Side-chain edits in a minibinder against a Bacillaceae glutaredoxin domain

The surface this binder covered on its target, a glutaredoxin domain-containing protein from Bacillaceae, was made mostly of loops, with a few helical residues alongside. It offered a mixture of nonpolar side chains, polar groups and exposed backbone. Every structure and binding effect described here was predicted by computer, and none was measured in a laboratory.

The target sequence was: MKKNYGVTVFTMPHCPACINLKKWLIKENITFTEKDIIKDLKAQKEFEDLSLKYTPTIFIENGEETHKFIGAPIKELEKILLSESSSK

The 94-residue starting binder was: QVSYKQIAEIASLIQKKFSPKELKKILKKYSKRFAKYLKEEAIESLIDALADLSEKEAERFLKIFVKQNIDSKERAAKFKKDVYEVLKDVLLNN

Here is the predicted structure of the unmutated complex.
Amino acid sequence: MKKNYGVTVFTMPHCPACINLKKWLIKENITFTEKDIIKDLKAQKEFEDLSLKYTPTIFIENGEETHKFIGAPIKELEKILLSESSSK
Amino acid sequence: QVSYKQIAEIASLIQKKFSPKELKKILKKYSKRFAKYLKEEAIESLIDALADLSEKEAERFLKIFVKQNIDSKERAAKFKKDVYEVLKDVLLNN
């Protein structure tokens, strides 16, 4: 059984790494919340309140842990989001 | 010193004269000036943002974009000056 992960991505327009991350999430059928820090002022305030400096920044929560990644580290994301179907 | 607000303001004025497609084409002619500071992928991001974003959006974008792509305050200041001069040239000579 896959774990139920909440995935949140802070993005901005014209950000190649953001585009790449979203494409990968969509390809793998991973549901995520996108928070565009340029178009959405609530997202901008949240980004600042969390003292974040870079896009994309992705948060993955499974009820026990919160994982934070800067950029689009696909290999690391696979380990967390897709690992239940393969032994590591 | 050139501010992100000044860059965003002049970009907004240029957007009134040109469509986003036209402006991207014009700004690509200046890619070599941006290459002093940015890799090619980042240059494309910059050009698209300057052609596409509203004034307030562009100011916010540039603050974050520079932090992500330029590693010193001195280079950031020179970059802002060069971008502003490019946009002035575009406005006045196109």

In the starting model, the binder's third helix ran past target His14, touching it with Ser45, Asp48 and Asp52, while binder Glu41 rested on target Pro16. Leu53, in the following binder loop, lay against target Pro13 and His14. From the fourth helix, Glu57 and Arg60 met the region around target Ile38, Phe61 and Ile64 sat against target Met12, and Gln68 reached target Tyr54 and Thr55. Each mutant was made from the best design so far, the incumbent, and compared with it.

The first mutant, R60K, left predicted affinity about the same. Binder Arg60 had hydrogen bonded to the backbone of target Ile38 and leaned on Ile38, Leu41 and Gln44. Lysine kept the backbone bond and added one to Gln44, but gave up the packing against Ile38 and Leu41. The two long, positive side chains seemed to offer a fairly even trade, and the starting design remained the incumbent.

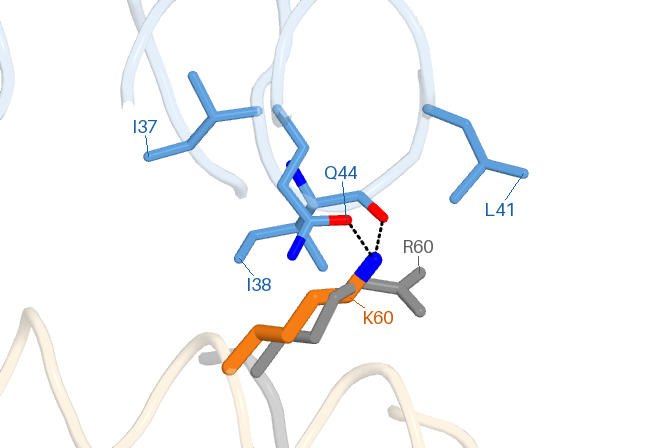
R60K is shown with the old side chain in gray, the new one in orange, and target Ile37, Ile38, Leu41 and Gln44 in blue. The close-ups each come from a single predicted structure, whose polar contacts are dashed; the discussion ignores those that don't recur across predictions.

Combining D52E with Q68E gave a mutant roughly level by the score, and neither edit was kept. Binder Glu52 still hydrogen bonded to target His14, though it lost the aspartate's packing there. Binder Glu68 stayed against target Tyr54 and bonded to the backbone of Thr55 as well as its side chain. Both replacements can accept hydrogen bonds as the originals did, which may be why the pair was tolerated.

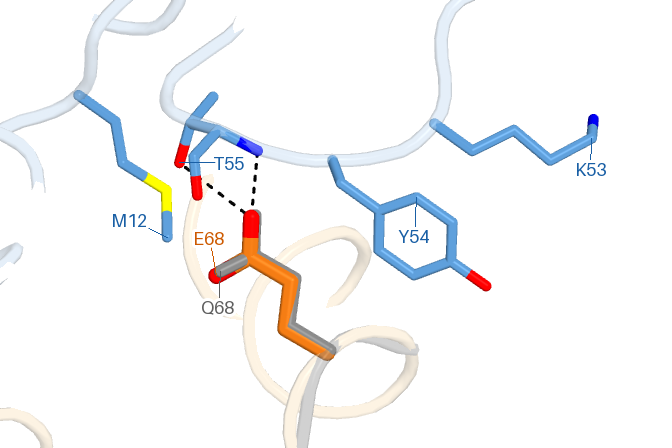
Q68E is shown with target Met12, Lys53, Tyr54 and Thr55.

With Q68L, predicted affinity decreased sharply. The binder's new leucine still lay against target Tyr54, but it had no polar group to offer Thr55. Farther away, binder Leu53 lost its packing against target His14, as did binder Glu57 against target Lys39. The likely lesson was that position 68 needed to supply a hydrogen bond in addition to covering the tyrosine.

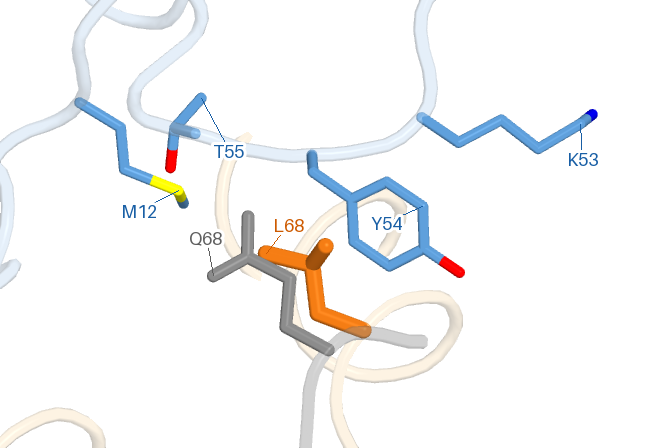
Q68L is shown beside target Met12, Lys53, Tyr54 and Thr55.

The F61L mutant was predicted to bind far worse. Binder Phe61 had nestled against target Met12 and Ile38, and leucine touched those residues and Pro13 too, so the contacts alone did not explain the loss. Possibly a broad, flat ring filled this nonpolar patch more snugly than a smaller, branched side chain could.

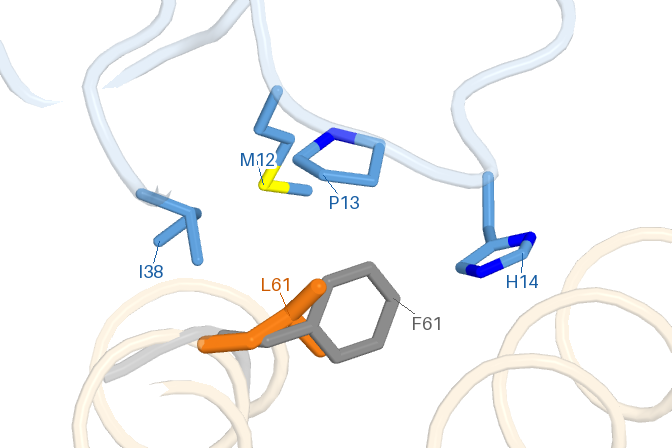
F61L is shown with target Met12, Pro13, His14 and Ile38.

F61W was superior by the score and became the incumbent. The binder's tryptophan held on to target Met12 and Ile38, extended to Pro13 and His14, and hydrogen bonded to the Pro13 backbone. Elsewhere, binder Ala49 came against target His14, and binder Gln68 gained a bond to the backbone of target Thr55. An indole has more surface than a phenyl ring and carries an NH that can donate to a backbone carbonyl. Both features plausibly suited a nonpolar patch bordered by an exposed loop.

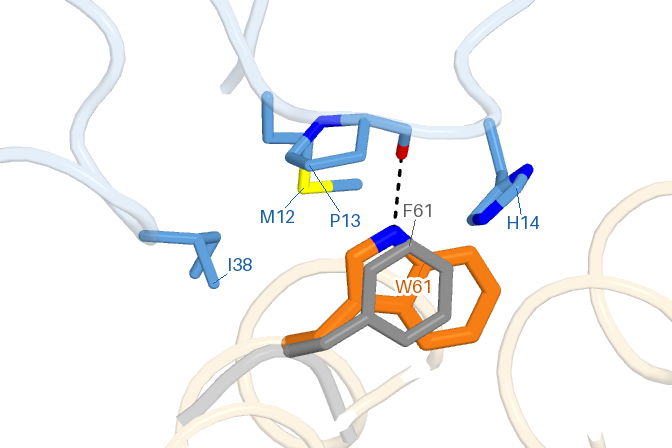
F61W is shown with target Met12, Pro13, His14 and Ile38.

On this Trp61 background, D48N made no appreciable difference to predicted binding and was not carried forward. Asparagine on the binder's third helix rested against target His14 as aspartate had, although neighboring Ala49 lost its contact with that histidine. The negative charge at position 48 therefore appeared dispensable.

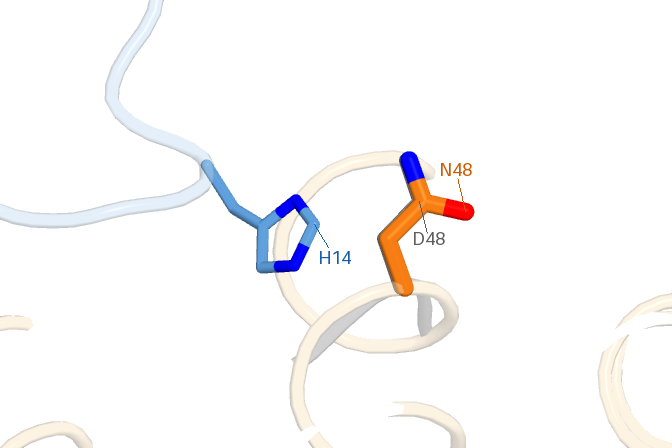
D48N is shown next to target His14.

The mutant carrying E41R and F65I was inferior by the score. Binder Arg41 kept the glutamate's contact with target Pro16. Binder Phe65 had only grazed target Met12, and isoleucine made no consistent contact with the target. Binder Ser45 gained packing against target His14, but Gln68 lost its hydrogen bonding to target Thr55. That indirect loss may have been the cost, though it could not be assigned to either edit.

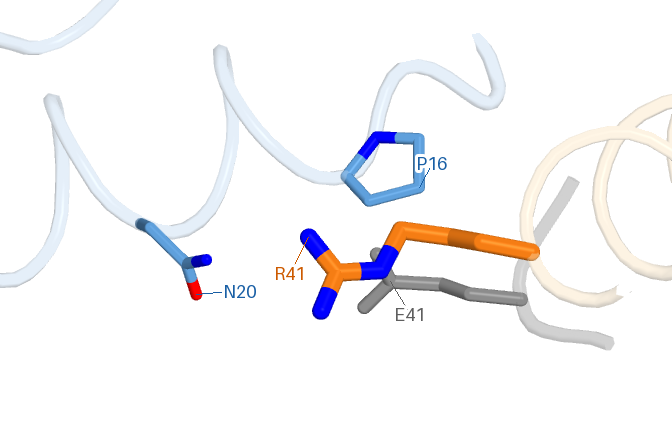
E41R is shown with target Pro16 and Asn20.

Predicted affinity decreased when E41D and E57G were made together. The shorter Asp41 of the binder no longer held a stable contact with target Pro16. Binder Glu57 had lain against target Ile38 and Lys39 and formed a salt bridge with the lysine, whereas glycine merely brushed Ile38. Glycine also tends to destabilize helices, so the fourth helix may have suffered along with the interface.

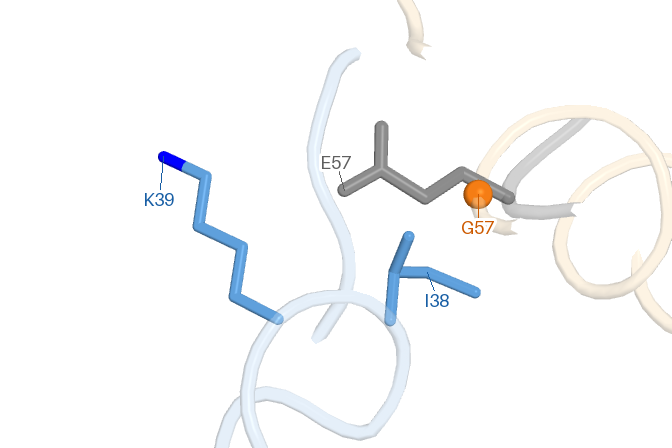
E57G is shown with target Ile38 and Lys39.

W61L with K67Y was far inferior by the score. Binder Leu61 retained target Met12 and Ile38 but lost Pro13 and His14, including the backbone hydrogen bond. Binder Tyr67 settled against target Lys53, which the lysine had only skimmed, and Gln68 gained a bond to that residue's backbone. On the third helix, Glu41 came away from target Pro16, while Ala49 lost its packing and Asp52 its hydrogen bond with target His14. Given the earlier F61L result, leucine at 61 was the likelier cause, although K67Y was not tested alone.

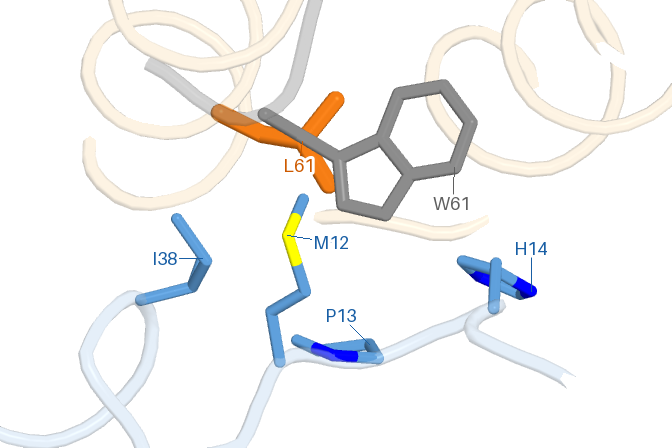
W61L is shown among target Met12, Pro13, His14 and Ile38.

E41D by itself was predicted to bind about as well as the incumbent, which stayed in place. Binder Asp41 again fell short of target Pro16, so that contact seemed to be worth little. This pointed to E57G as the main source of the decrease when the two were combined, whether through the salt bridge, the packing or the helix.

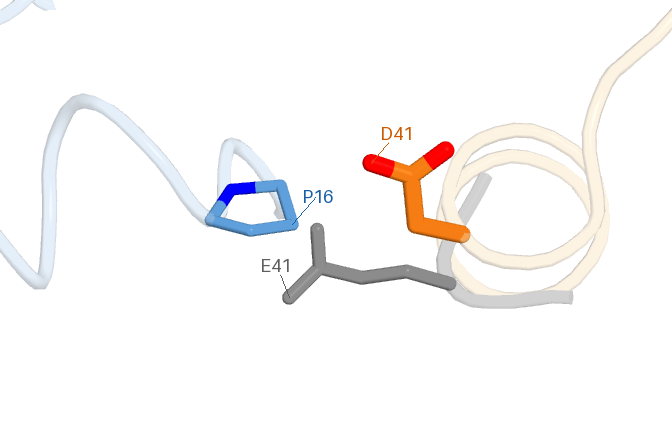
E41D is shown beside target Pro16.

F65Y left predicted affinity essentially unchanged and was not adopted. Like phenylalanine, tyrosine at this spot on the binder's fourth helix made only glancing contact with target Met12. Its added hydroxyl apparently found no partner on the target.

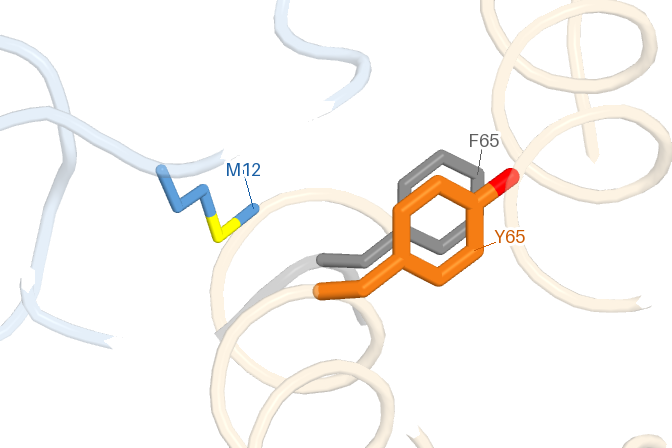
F65Y is shown beside target Met12.

The L53N and Q68Y mutant was predicted to bind much worse. In the binder's loop, Asn53 exchanged leucine's packing against target Pro13 and His14 for a hydrogen bond to His14, while binder Asp52 lost its own bond to that histidine. Binder Tyr68 spread over target Phe47, Lys53 and Tyr54 and bonded to the Lys53 backbone, but no longer to Thr55. Binder Arg60 also gained packing against target Ile38. The new contacts evidently did not make up for those displaced, and either edit could have been responsible.

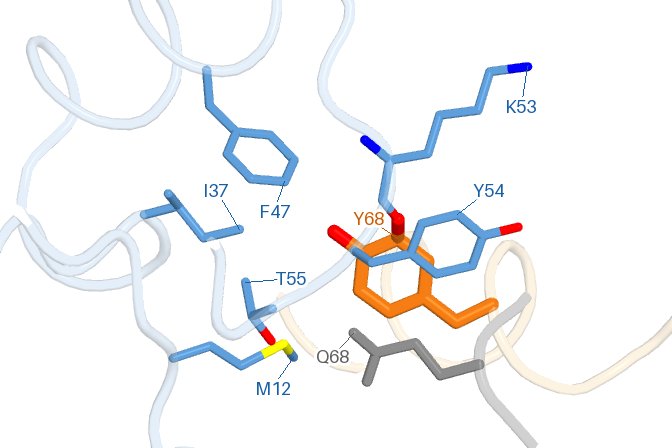
Q68Y is shown with target Met12, Ile37, Phe47, Lys53, Tyr54 and Thr55.

Pairing I64N with Q68L decreased predicted affinity. Binder Ile64 had touched target Met12 and Ile37, and asparagine kept only Met12. Binder Leu68 once more covered target Tyr54 without hydrogen bonding to Thr55. Q68L had been costly alone and could account for the direction of this result. The drop was milder here, but the background now included Trp61, so the effect of I64N remained unclear.

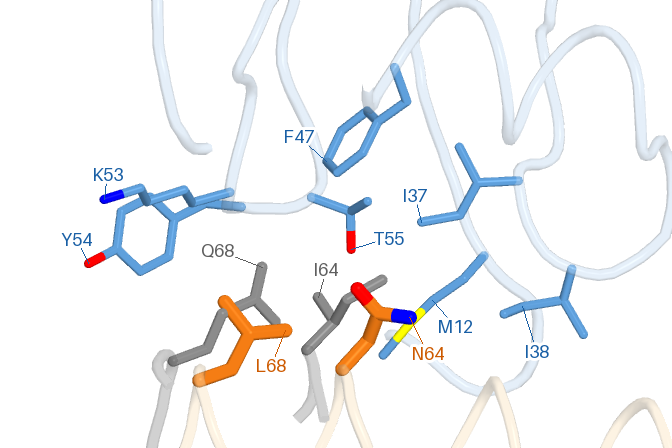
I64N and Q68L are shown with target residues including Met12, Ile37, Tyr54 and Thr55.

S45G came out about even by the score, and the serine was retained. Binder Ser45 had hydrogen bonded to the backbone of target His14, which glycine scarcely reached, and binder Leu53 also slipped off target Pro13. A hydrogen bond that water can readily replace often adds little, and that may have been the case here.

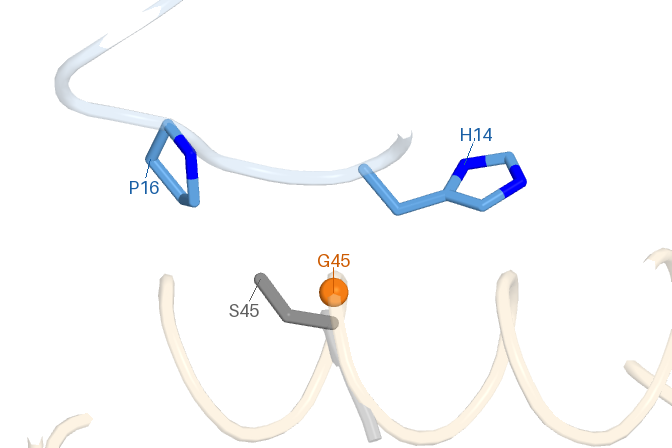
S45G is shown with target His14 and Pro16.

W61I brought a large decrease in predicted affinity. The mutant could not be placed reliably on the target, so there were no new contacts to compare with those of binder Trp61. Isoleucine is short, branches close to the backbone and has no side-chain donor, so it presumably could neither span the patch from target Ile38 to His14 nor bond to Pro13. That reading agreed with the leucine results at this position.

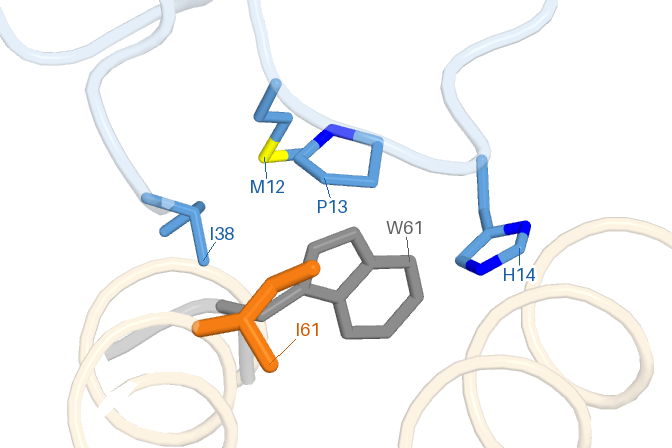
W61I is shown with target Met12, Pro13, His14 and Ile38.

With I64Q and F65L, predicted affinity increased, and this mutant became the incumbent. Binder Gln64 preserved the packing against target Met12 and Ile37 and added a hydrogen bond to the backbone of target Lys53. Glutamine is one methylene longer than asparagine, which may have let it do both jobs. Binder Leu65, like the phenylalanine, only grazed target Met12. Elsewhere, binder Lys67 bonded to the backbone of target Leu52 and Arg60 gained packing against target Ile38, while Glu57 lost its packing against target Lys39 but kept the salt bridge. The contacts made Gln64 the more obvious explanation, but neither edit was tested separately.

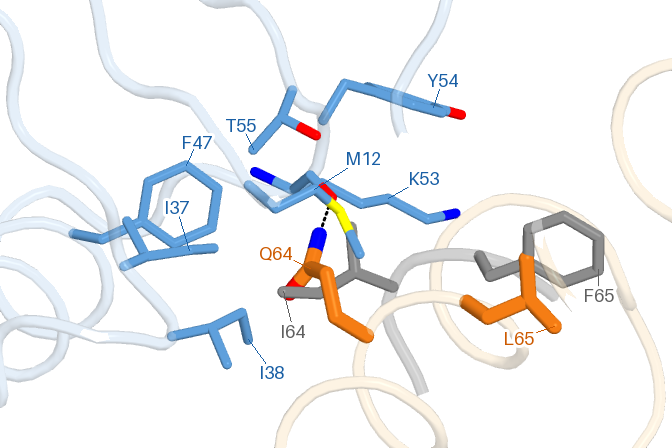
I64Q and F65L are shown with target residues including Met12, Ile37 and Lys53.

The best design overall carried F61W, I64Q and F65L. It was predicted to bind far better than the starting design, and its interface was modelled with confidence.

Its sequence was: QVSYKQIAEIASLIQKKFSPKELKKILKKYSKRFAKYLKEEAIESLIDALADLSEKEAERWLKQLVKQNIDSKERAAKFKKDVYEVLKDVLLNN

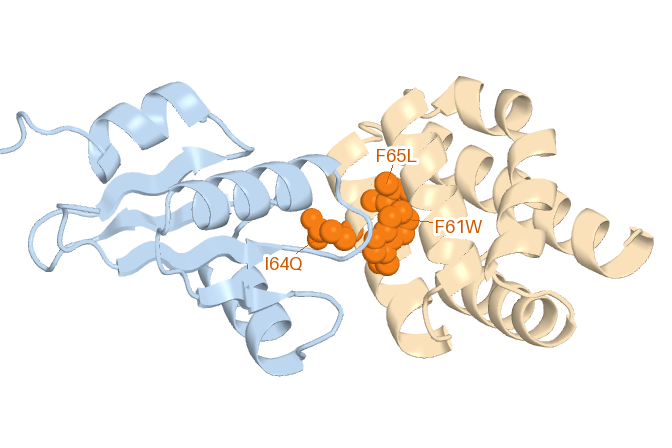
The whole final complex is shown with the target in pale blue, the binder in pale orange, and the side chains changed by F61W, I64Q and F65L as orange spheres.

For this target, the predictions favored a large aromatic at binder position 61, against target Met12, Pro13, His14 and Ile38. Tryptophan, which also bonded to the loop backbone, was the best of those tried. At binder position 68 they favored glutamine, or apparently glutamate, lying against target Tyr54 while hydrogen bonding to Thr55. Glutamine at 64, together with leucine at 65, followed the same pattern of covering nonpolar surface while reaching a polar group on the target.

The predictions also supported keeping binder Glu57 beside target Lys39 and, less certainly, a nonpolar Leu53 and an acidic residue at 52 next to target His14. Binder positions 41, 45, 48, 60 and 65 each tolerated the single edit tried there. The changes to avoid, by these predictions, were smaller aliphatic side chains at 61, glycine at 57, and anything that cost position 68 its hydrogen bonding to target Thr55, even when other contacts were gained in exchange.